# Mutating a nanobody against a Limosilactobacillus head-tail connector protein

The target is a head-tail connector protein from Limosilactobacillus, or possibly one domain of it: MTVKSLTKFSADQVFMDNLKNYCKIDQNFDDDILIMMVDSAATLIATAISEGSNANLYYNEPRFKIAIMKQVKEDYYERGITADSYRPELSTGINGIINQLRSESSDEN

The starting binder is a nanobody (VHH): QVQLVETGGGLVQPGGSLRLSCTASGFTFSINYMTWYRQAPGKQRELVAVIITKSGITNYTDSVRGRFTISRDNTKNMVYLQMNSLKPEDTAVYYCNVSGSDSWGQGTQVTVSS

Predicted starting complex, target first:
């Protein structure tokens, strides 16, 4: 591996194995890319929940791990769209998780 | 089938800048992400930067973060690497790649030397 993990998620081999199973990846050609995709997704999801928050705060939250896996699967397999200049930074398929986690942070005042 | 052409390399002094370009063609399927790799003599090829086509999300290896910027032109299947504050350790042949394909271009030589 020539890529350094920037979050606990991409440094967690059990998580990365689970991610590859979820994505149905049975080779290791893309392991470095997957590390980068996980770290990027974790950072953006954490910021969407609470601006500037450290993704590692959510390491023990199973829904956050699921959100990362859904985002990375979409990034890895989604067809490239050459004509579409507008894109949400995050998949619409994880909005429910993000909204739920935002609401729980507010409730924990 | 995938044809990759890297350009923009050259000889620069430390602290200088270069902008690399990659033209990708010959696709019969969607491109999900584009990458830059580099390989210095006697070293393994290393991942430098990635851009996710759909979201525009980027990531970088630590040694170039803050100095290099990957971008793409969605209308032309081109990817760029803006390299600023170049250091001697950035000396390498730089390659682009699309969605982890087995096809590689010739690369473009970047040499940072006084």
């Amino acid at each position: 591996m020539t890529v350094k993990s920037l979050t606990k998620f991409s440094a967690d081999q059990v998580f990365m194995d689970n991610l590859k199973n979820y994505c149905k990846i049975d080779q290791n050609f893309d392991d470095d890319i997957l590390i980068m995709m996980v770290d990027s997704a974790a950072t953006l999801i954490a910021t969407a929940i609470s601006e500037g928050s450290n993704a590692n705060l959510y390491y023990n939250e199973p829904r956050f791990k699921i959100a990362i896996m859904k985002q990375v699967k979409e990034d890895y397999y989604e067809r490239g769209i050459t004509a579409d200049s507008y894109r949400p930074e995050l998949s619409t398929g994880i909005n429910g998780i993000i909204n739920q986690l935002r609401s729980e942070s507010s409730d924990e005042n | 089938q995938v044809q990759l052409v890297e350009t923009g390399g050259g000889l620069v002094q430390p602290g200088g800048s270069l902008r690399l370009s990659c033209t990708a063609s010959g696709f019969t399927f969607s491109i999900n992400y584009m990458t830059w790799y580099r390989q210095a003599p006697g070293k393994q090829r290393e991942l430098v930067a990635v851009i996710i086509t759909k979201s525009g999300i980027t990531n970088y290896t630590d040694s170039v973060r803050g100095r290099f910027t990957i971008s793409r032109d969605n209308t032309k299947n081109m990817v760029y690497l803006q390299m600023n504050s170049l250091k001697p350790e950035d000396t390498a042949v730089y390659y682009c790649n699309v969605s982890g394909s087995d096809s590689w271009g010739q690369g473009t030589q970047v040499t940072v030397s006084s």

The site combines a helical surface, including target I33, M36, M37, L44 and E74 to Y77, with the loop from target E78 to S91. The nanobody meets it through CDR1, CDR2 and a few framework residues. Numbering is sequential along each chain and follows no antibody scheme.

All structures and changes in binding here come from prediction, with nothing measured at the bench. Each variant is built on and compared with the baseline, the best design up to that point.

## N32E and K54R

Combining N32E in CDR1 with K54R in CDR2 is predicted to be damaging. In the starting design, binder N32 lies against target Y76 and Y77 and hydrogen-bonds to the Y76 backbone, while binder K54 forms a salt bridge with target E74. The variant has no reliable placement. Glutamate cannot donate a hydrogen bond as asparagine can, which may matter, but arginine's share of the loss is unknown.

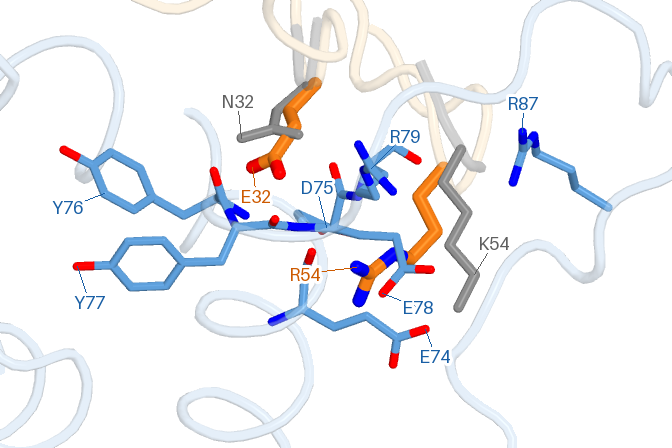
N32E and K54R, overlaid on the baseline pose near target E74, Y76, Y77 and R87, with old side chains in gray, new ones in orange and target residues in blue. Each close-up shows one of several predicted models, with close polar atoms joined by dashes; some don't hold up in repeat predictions, and the text doesn't count them.

## V50L and I57V

With V50L and I57V, both in CDR2, the design comes out ahead in the prediction. Binder V50 touches target M36, and the longer leucine reaches M37 as well. At binder position 57, valine only grazes target S40 and L44, where isoleucine rested against L44. Binder N32 also picks up target E78, while binder Y33 loses its hydrogen bond to target D30. Better coverage of the methionines is a plausible explanation, though neither mutation is isolated. Both enter the baseline.

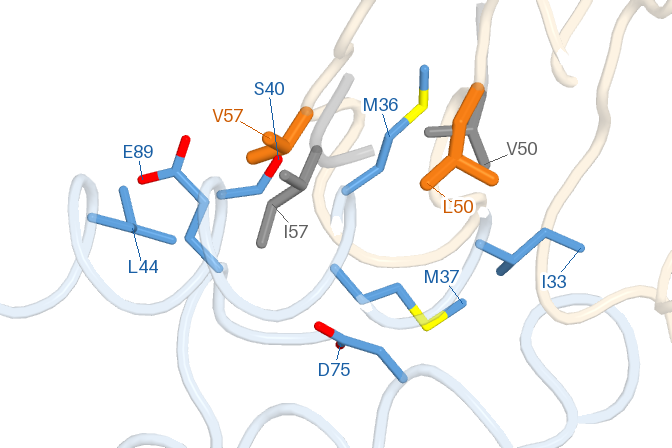
V50L and I57V with target M36, M37, S40 and L44.

## N32K and V57I

N32K, together with the reversion V57I, is predicted to destabilize the complex severely. The baseline's N32 hydrogen-bonds to the backbone of target Y76 and E78, and its V57 makes only glancing contact. No dependable pose emerges for the variant. Since the starting design accommodates I57, suspicion falls on the lysine, although the pair may act together.

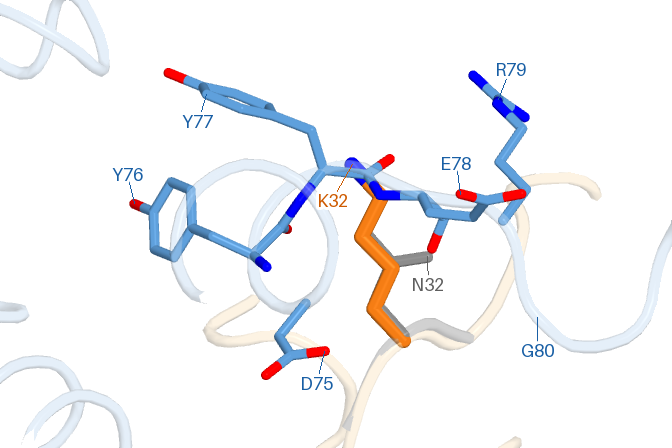
N32K, superimposed on the baseline pose, beside target Y76, Y77 and E78.

## K54M

On its own, K54M is predicted to be tolerated, with no real gain or loss. Binder K54 bridges to target E74 and E78 but also sits near the positive charge of target R87. Methionine gives up the salt bridges, lies along target G80, S85 and R87, and makes a main-chain hydrogen bond with R87. Lost attraction and relieved repulsion may roughly cancel. The baseline keeps its lysine.

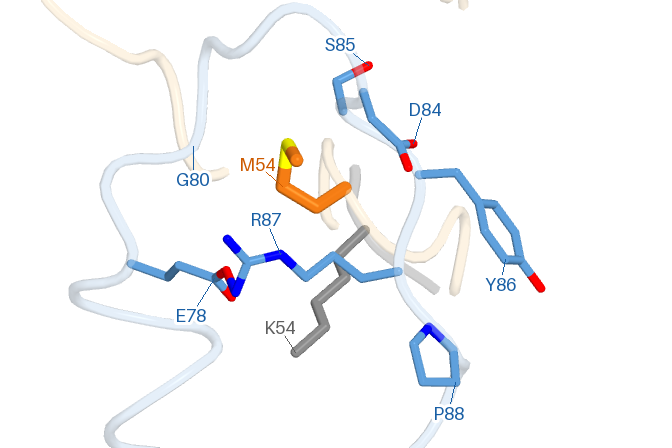
K54M among target E78, G80, S85 and R87.

## S30D and T53K

S30D in CDR1 and T53K in CDR2 leave the prediction essentially level. Aspartate touches target R79 as serine does, without forming a salt bridge. Binder position 53 trades a contact with target G80 for a backbone hydrogen bond to target R87. Neither new charge finds a clear partner, and neither mutation is kept.

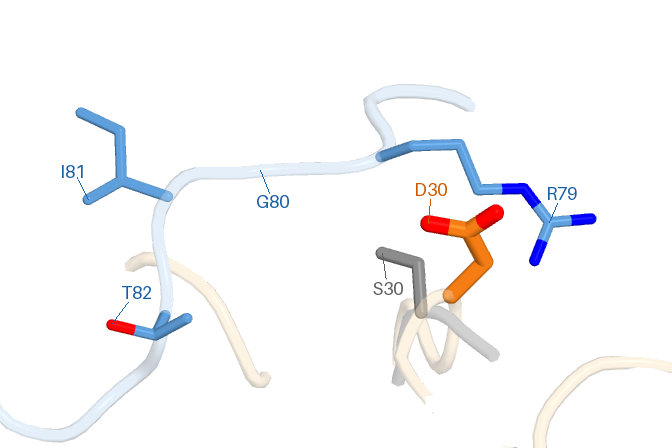
S30D next to target R79 and G80.

## N32K and T53I

The variant carrying N32K and T53I is expected to be a weaker binder. Binder K32 still hydrogen-bonds to the backbone of target E78, but the contacts with target Y76 and Y77 disappear. Binder I53 finds no consistent partner, whereas threonine touches target G80. Lysine can therefore occupy position 32 in a modelled complex, but seems to do only part of asparagine's job. Either mutation could contribute to the decline.

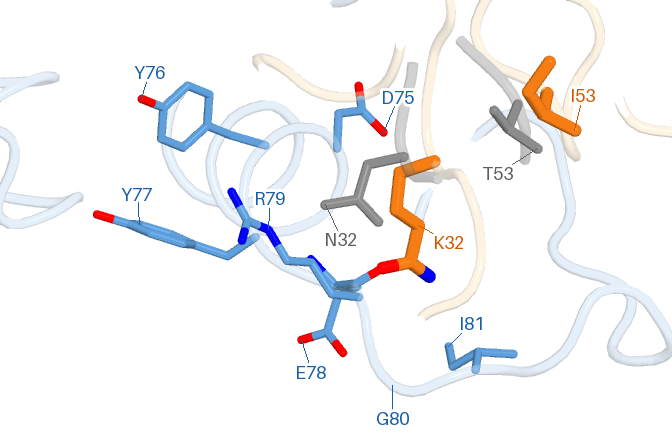
N32K and T53I beside target Y76 to G80.

## S30F and I52P

S30F with I52P falls far behind in the prediction. In the baseline, binder S30 touches target R79, and binder I52 sits against target M37 and D75. The variant cannot be placed with confidence. Proline could distort CDR2 and phenylalanine could crowd the target loop, but these possibilities cannot be separated.

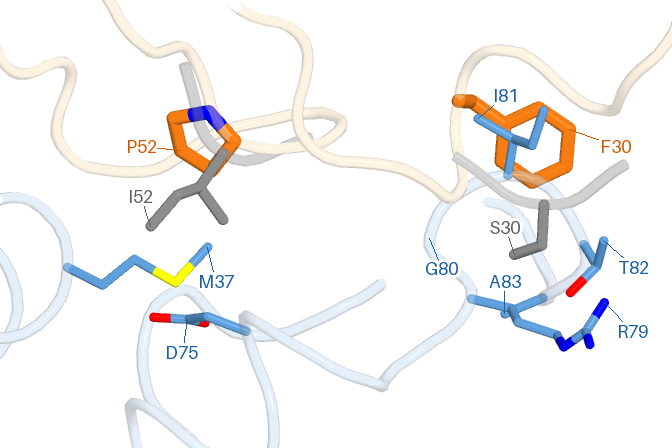
S30F and I52P, laid over the baseline pose, near target M37, D75 and R79.

## S30E and L50Q

Pairing S30E with L50Q is predicted to be very damaging, and leaves the binding mode unresolved. Glutamine puts a polar amide where binder L50 covers target M36 and M37, probably a poor match for that greasy surface. Aspartate was tolerated at binder position 30, beside target R79, which makes glutamate the less likely culprit without clearing it.

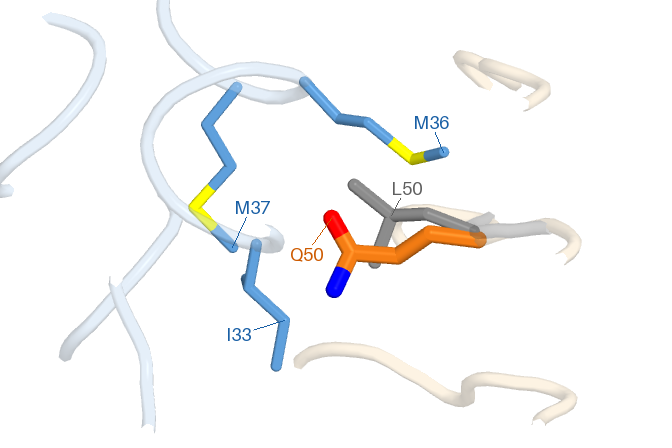
L50Q, overlaid on the baseline pose, facing target I33, M36 and M37.

## L50F and K54M

The combination of L50F and K54M comes out behind in the prediction. Binder F50 extends leucine's contacts to target I33, and binder M54 again replaces salt bridges with contacts along the target loop. Elsewhere, binder N59 loses its hydrogen bond to target S40, and binder D62 loses touch with target K4. Because K54M alone is neutral on this baseline, phenylalanine is the likelier cause. Its ring may be too bulky, disturbing the neighbouring fit even as it touches more of the target.

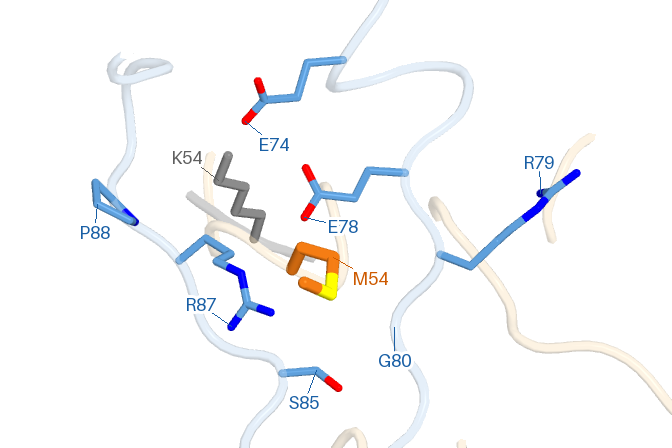
K54M with target E78, R79, G80, S85 and R87.

## Y33R and I52L

Y33R in CDR1 and I52L in CDR2 are predicted to destabilize the complex greatly. Binder Y33 spans target I33, M37 and Y76, and binder I52 meets M37 and D75 next door. The variant has no trustworthy pose. A charged side chain seems ill suited to tyrosine's largely nonpolar setting, though leucine's different branching may also matter.

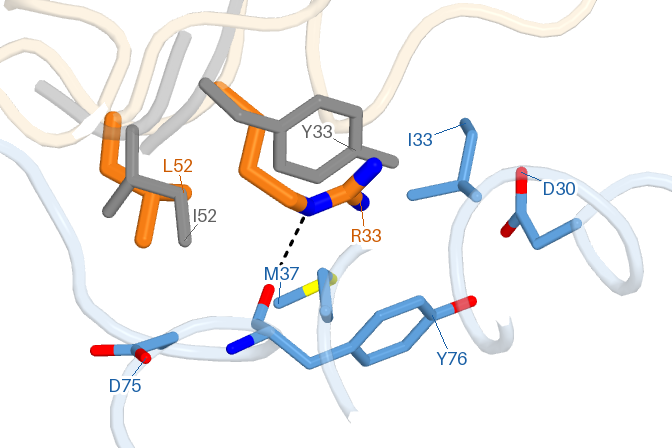
Y33R and I52L near target I33, M37, D75 and Y76.

## N32G and S55Y

With N32G in CDR1 and S55Y in CDR2, the nanobody is expected to be a much weaker binder. Glycine removes the side chain that engages target Y76 to E78, while tyrosine adds a large ring where binder S55 touches target E89. The prediction settles on no clear arrangement, so the effect of either mutation alone remains open.

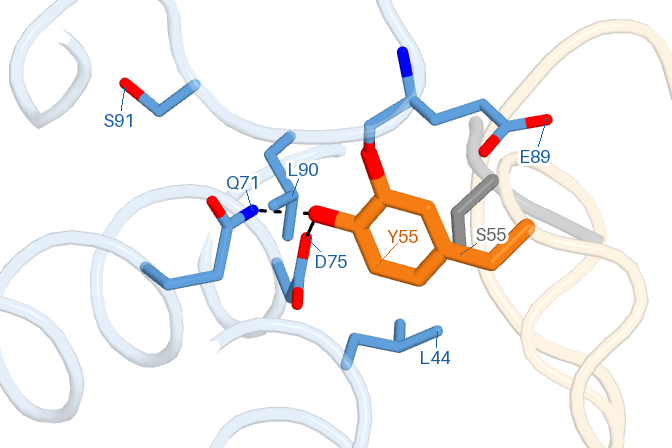
S55Y near target Q71, D75, E89 and L90.

## K54D

Reversing a charge with K54D is predicted to be damaging. Binder D54 touches target R79 and R87 but forms no salt bridge with either, and lysine's bridges to target E74 and E78 are gone. A new hydrogen bond from binder N32 to the backbone of target G80 does not compensate. Methionine loses the same bridges without penalty, so the trouble is more likely a short, negative side chain near those glutamates.

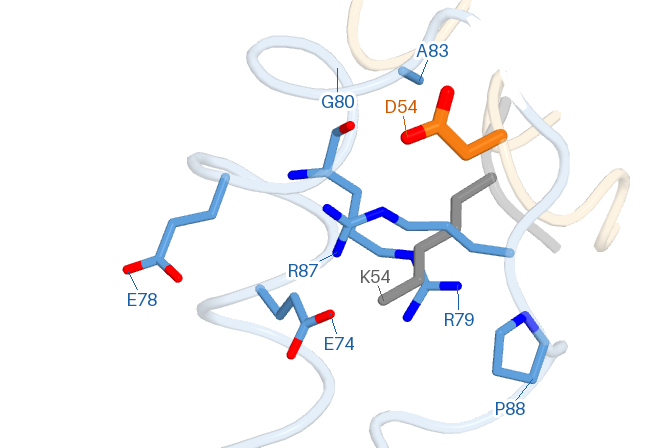
K54D among target E74, E78, R79 and R87.

## N32I

The single mutation N32I lands far behind in the prediction, with no convincing pose. Isoleucine is close to asparagine in size, but it is branched near the main chain and has no amide for hydrogen bonding to the backbone of target Y76 and E78. Here the loss belongs to binder position 32 alone, which suggests that this compact polar group anchors CDR1.

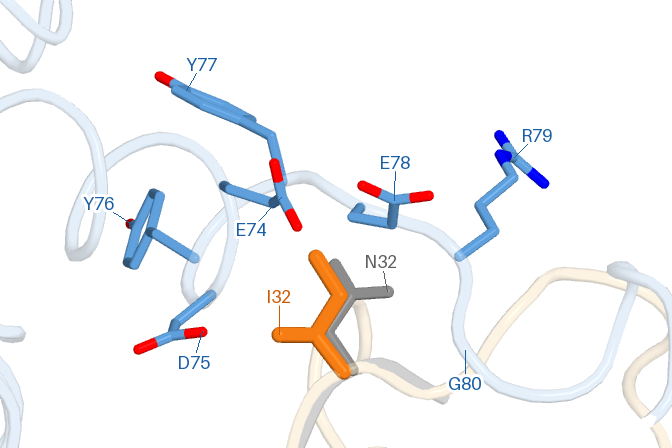
N32I, superimposed on the baseline pose, beside target Y76, Y77 and E78.

## S55R

S55R is predicted to be advantageous. Binder S55 only touches target E89. Arginine keeps that contact, forms salt bridges with target E74 and D75, and hydrogen-bonds to the backbone of target P88 and L90. Its long, positive side chain appears well suited to tying the acidic helix to the adjacent loop. The gain comes even though binder K54 gives up its bridge to E74 and binder D62 loses contact with target K4. R55 joins the baseline.

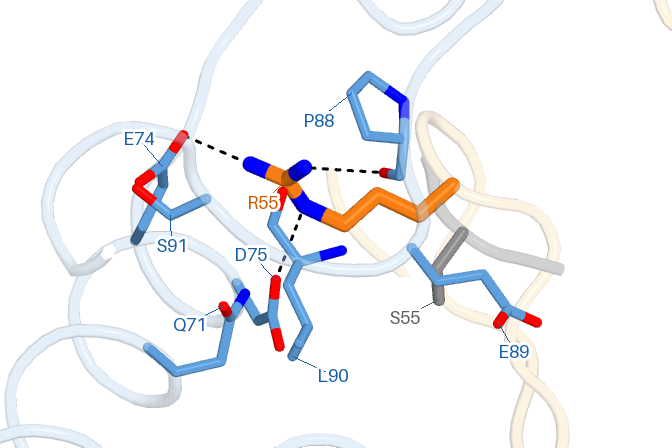
S55R with target E74, D75, P88, E89 and L90.

## Y33L and I52M

Together, Y33L and I52M are predicted to destabilize the complex badly. Binder L33 keeps target M37 but no longer reaches target I33 or Y76, while binder M52 touches target D75 just as isoleucine does. The pose shifts, separating binder S30 from target R79 and breaking the hydrogen bond between binder N32 and the Y76 backbone. This pattern suggests that the tyrosine ring helps seat CDR1, although methionine may share the blame.

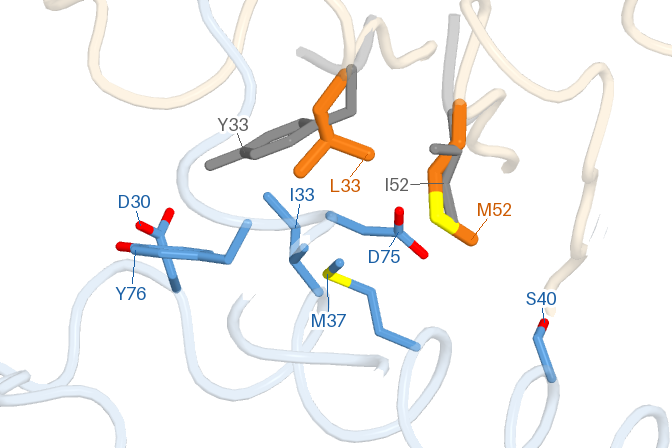
Y33L and I52M with target I33, M37, D75 and Y76.

## S30G and K54M

S30G with K54M is predicted to stabilize the complex. Glycine only brushes target R79 and G80, where serine rests against R79. Binder M54 surrenders lysine's salt bridge to target E78, but lies against target R87 and hydrogen-bonds with it through the main chain. Binder R55 now sits close to R87's like charge.

With R55 serving the acidic patch, a second positive charge may be unnecessary, and glycine may let CDR1 settle differently. The contacts do not decide the matter, and K54M was tested alone only before R55 was present. Both mutations are kept.

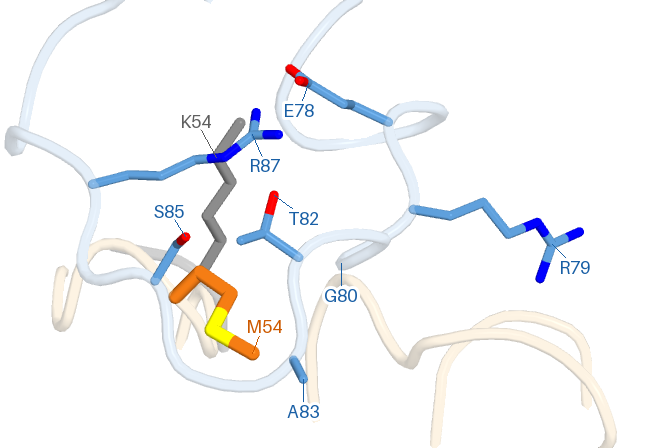
K54M near target E78, G80, S85 and R87.

## The final design

The best design overall carries S30G, V50L, K54M, S55R and I57V: QVQLVETGGGLVQPGGSLRLSCTASGFTFGINYMTWYRQAPGKQRELVALIITMRGVTNYTDSVRGRFTISRDNTKNMVYLQMNSLKPEDTAVYYCNVSGSDSWGQGTQVTVSS

It comes out far ahead of the starting nanobody in the prediction, with a confidently modelled interface. In that model, binder F29 contacts target R79, and binder R55 bridges to target E74, D75 and E78.

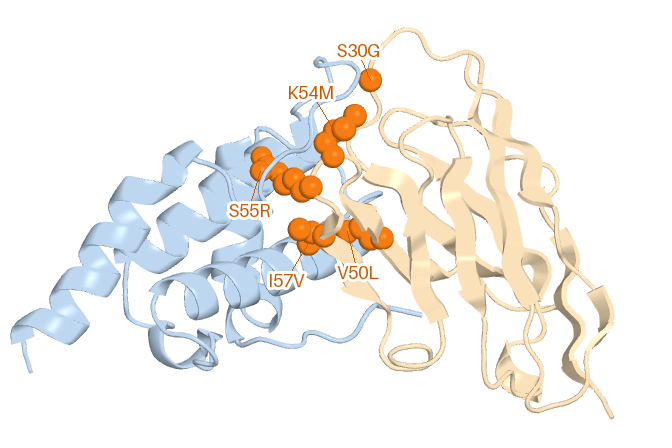
The whole final complex, with the target in pale blue, the binder in pale orange and side chains that differ from the start as orange spheres.

## What this target wants from a binder

The predictions favor nonpolar cover for target I33, M36 and M37, supplied by binder Y33, L50 and I52 with support from T35 and L47. Leucine appears to be a good size at position 50, where variants with glutamine or phenylalanine fall behind. Replacing Y33 or I52 is consistently unfavorable, though each was changed only alongside another mutation.

The clearest single-residue evidence supports asparagine at binder position 32, hydrogen-bonding to the backbone of target Y76 to E78, and arginine at position 55, reaching the acidic patch around target E74 and D75. Beside that arginine, the predictions favor methionine at 54 against target R87, in combination with glycine at 30. Binder V57 and N59, never isolated by a mutation, complete the contacts around target S40 and L44.

The modelled outcomes argue against replacing N32, putting a negative charge at 54, or introducing charged or strongly polar side chains over the methionine patch.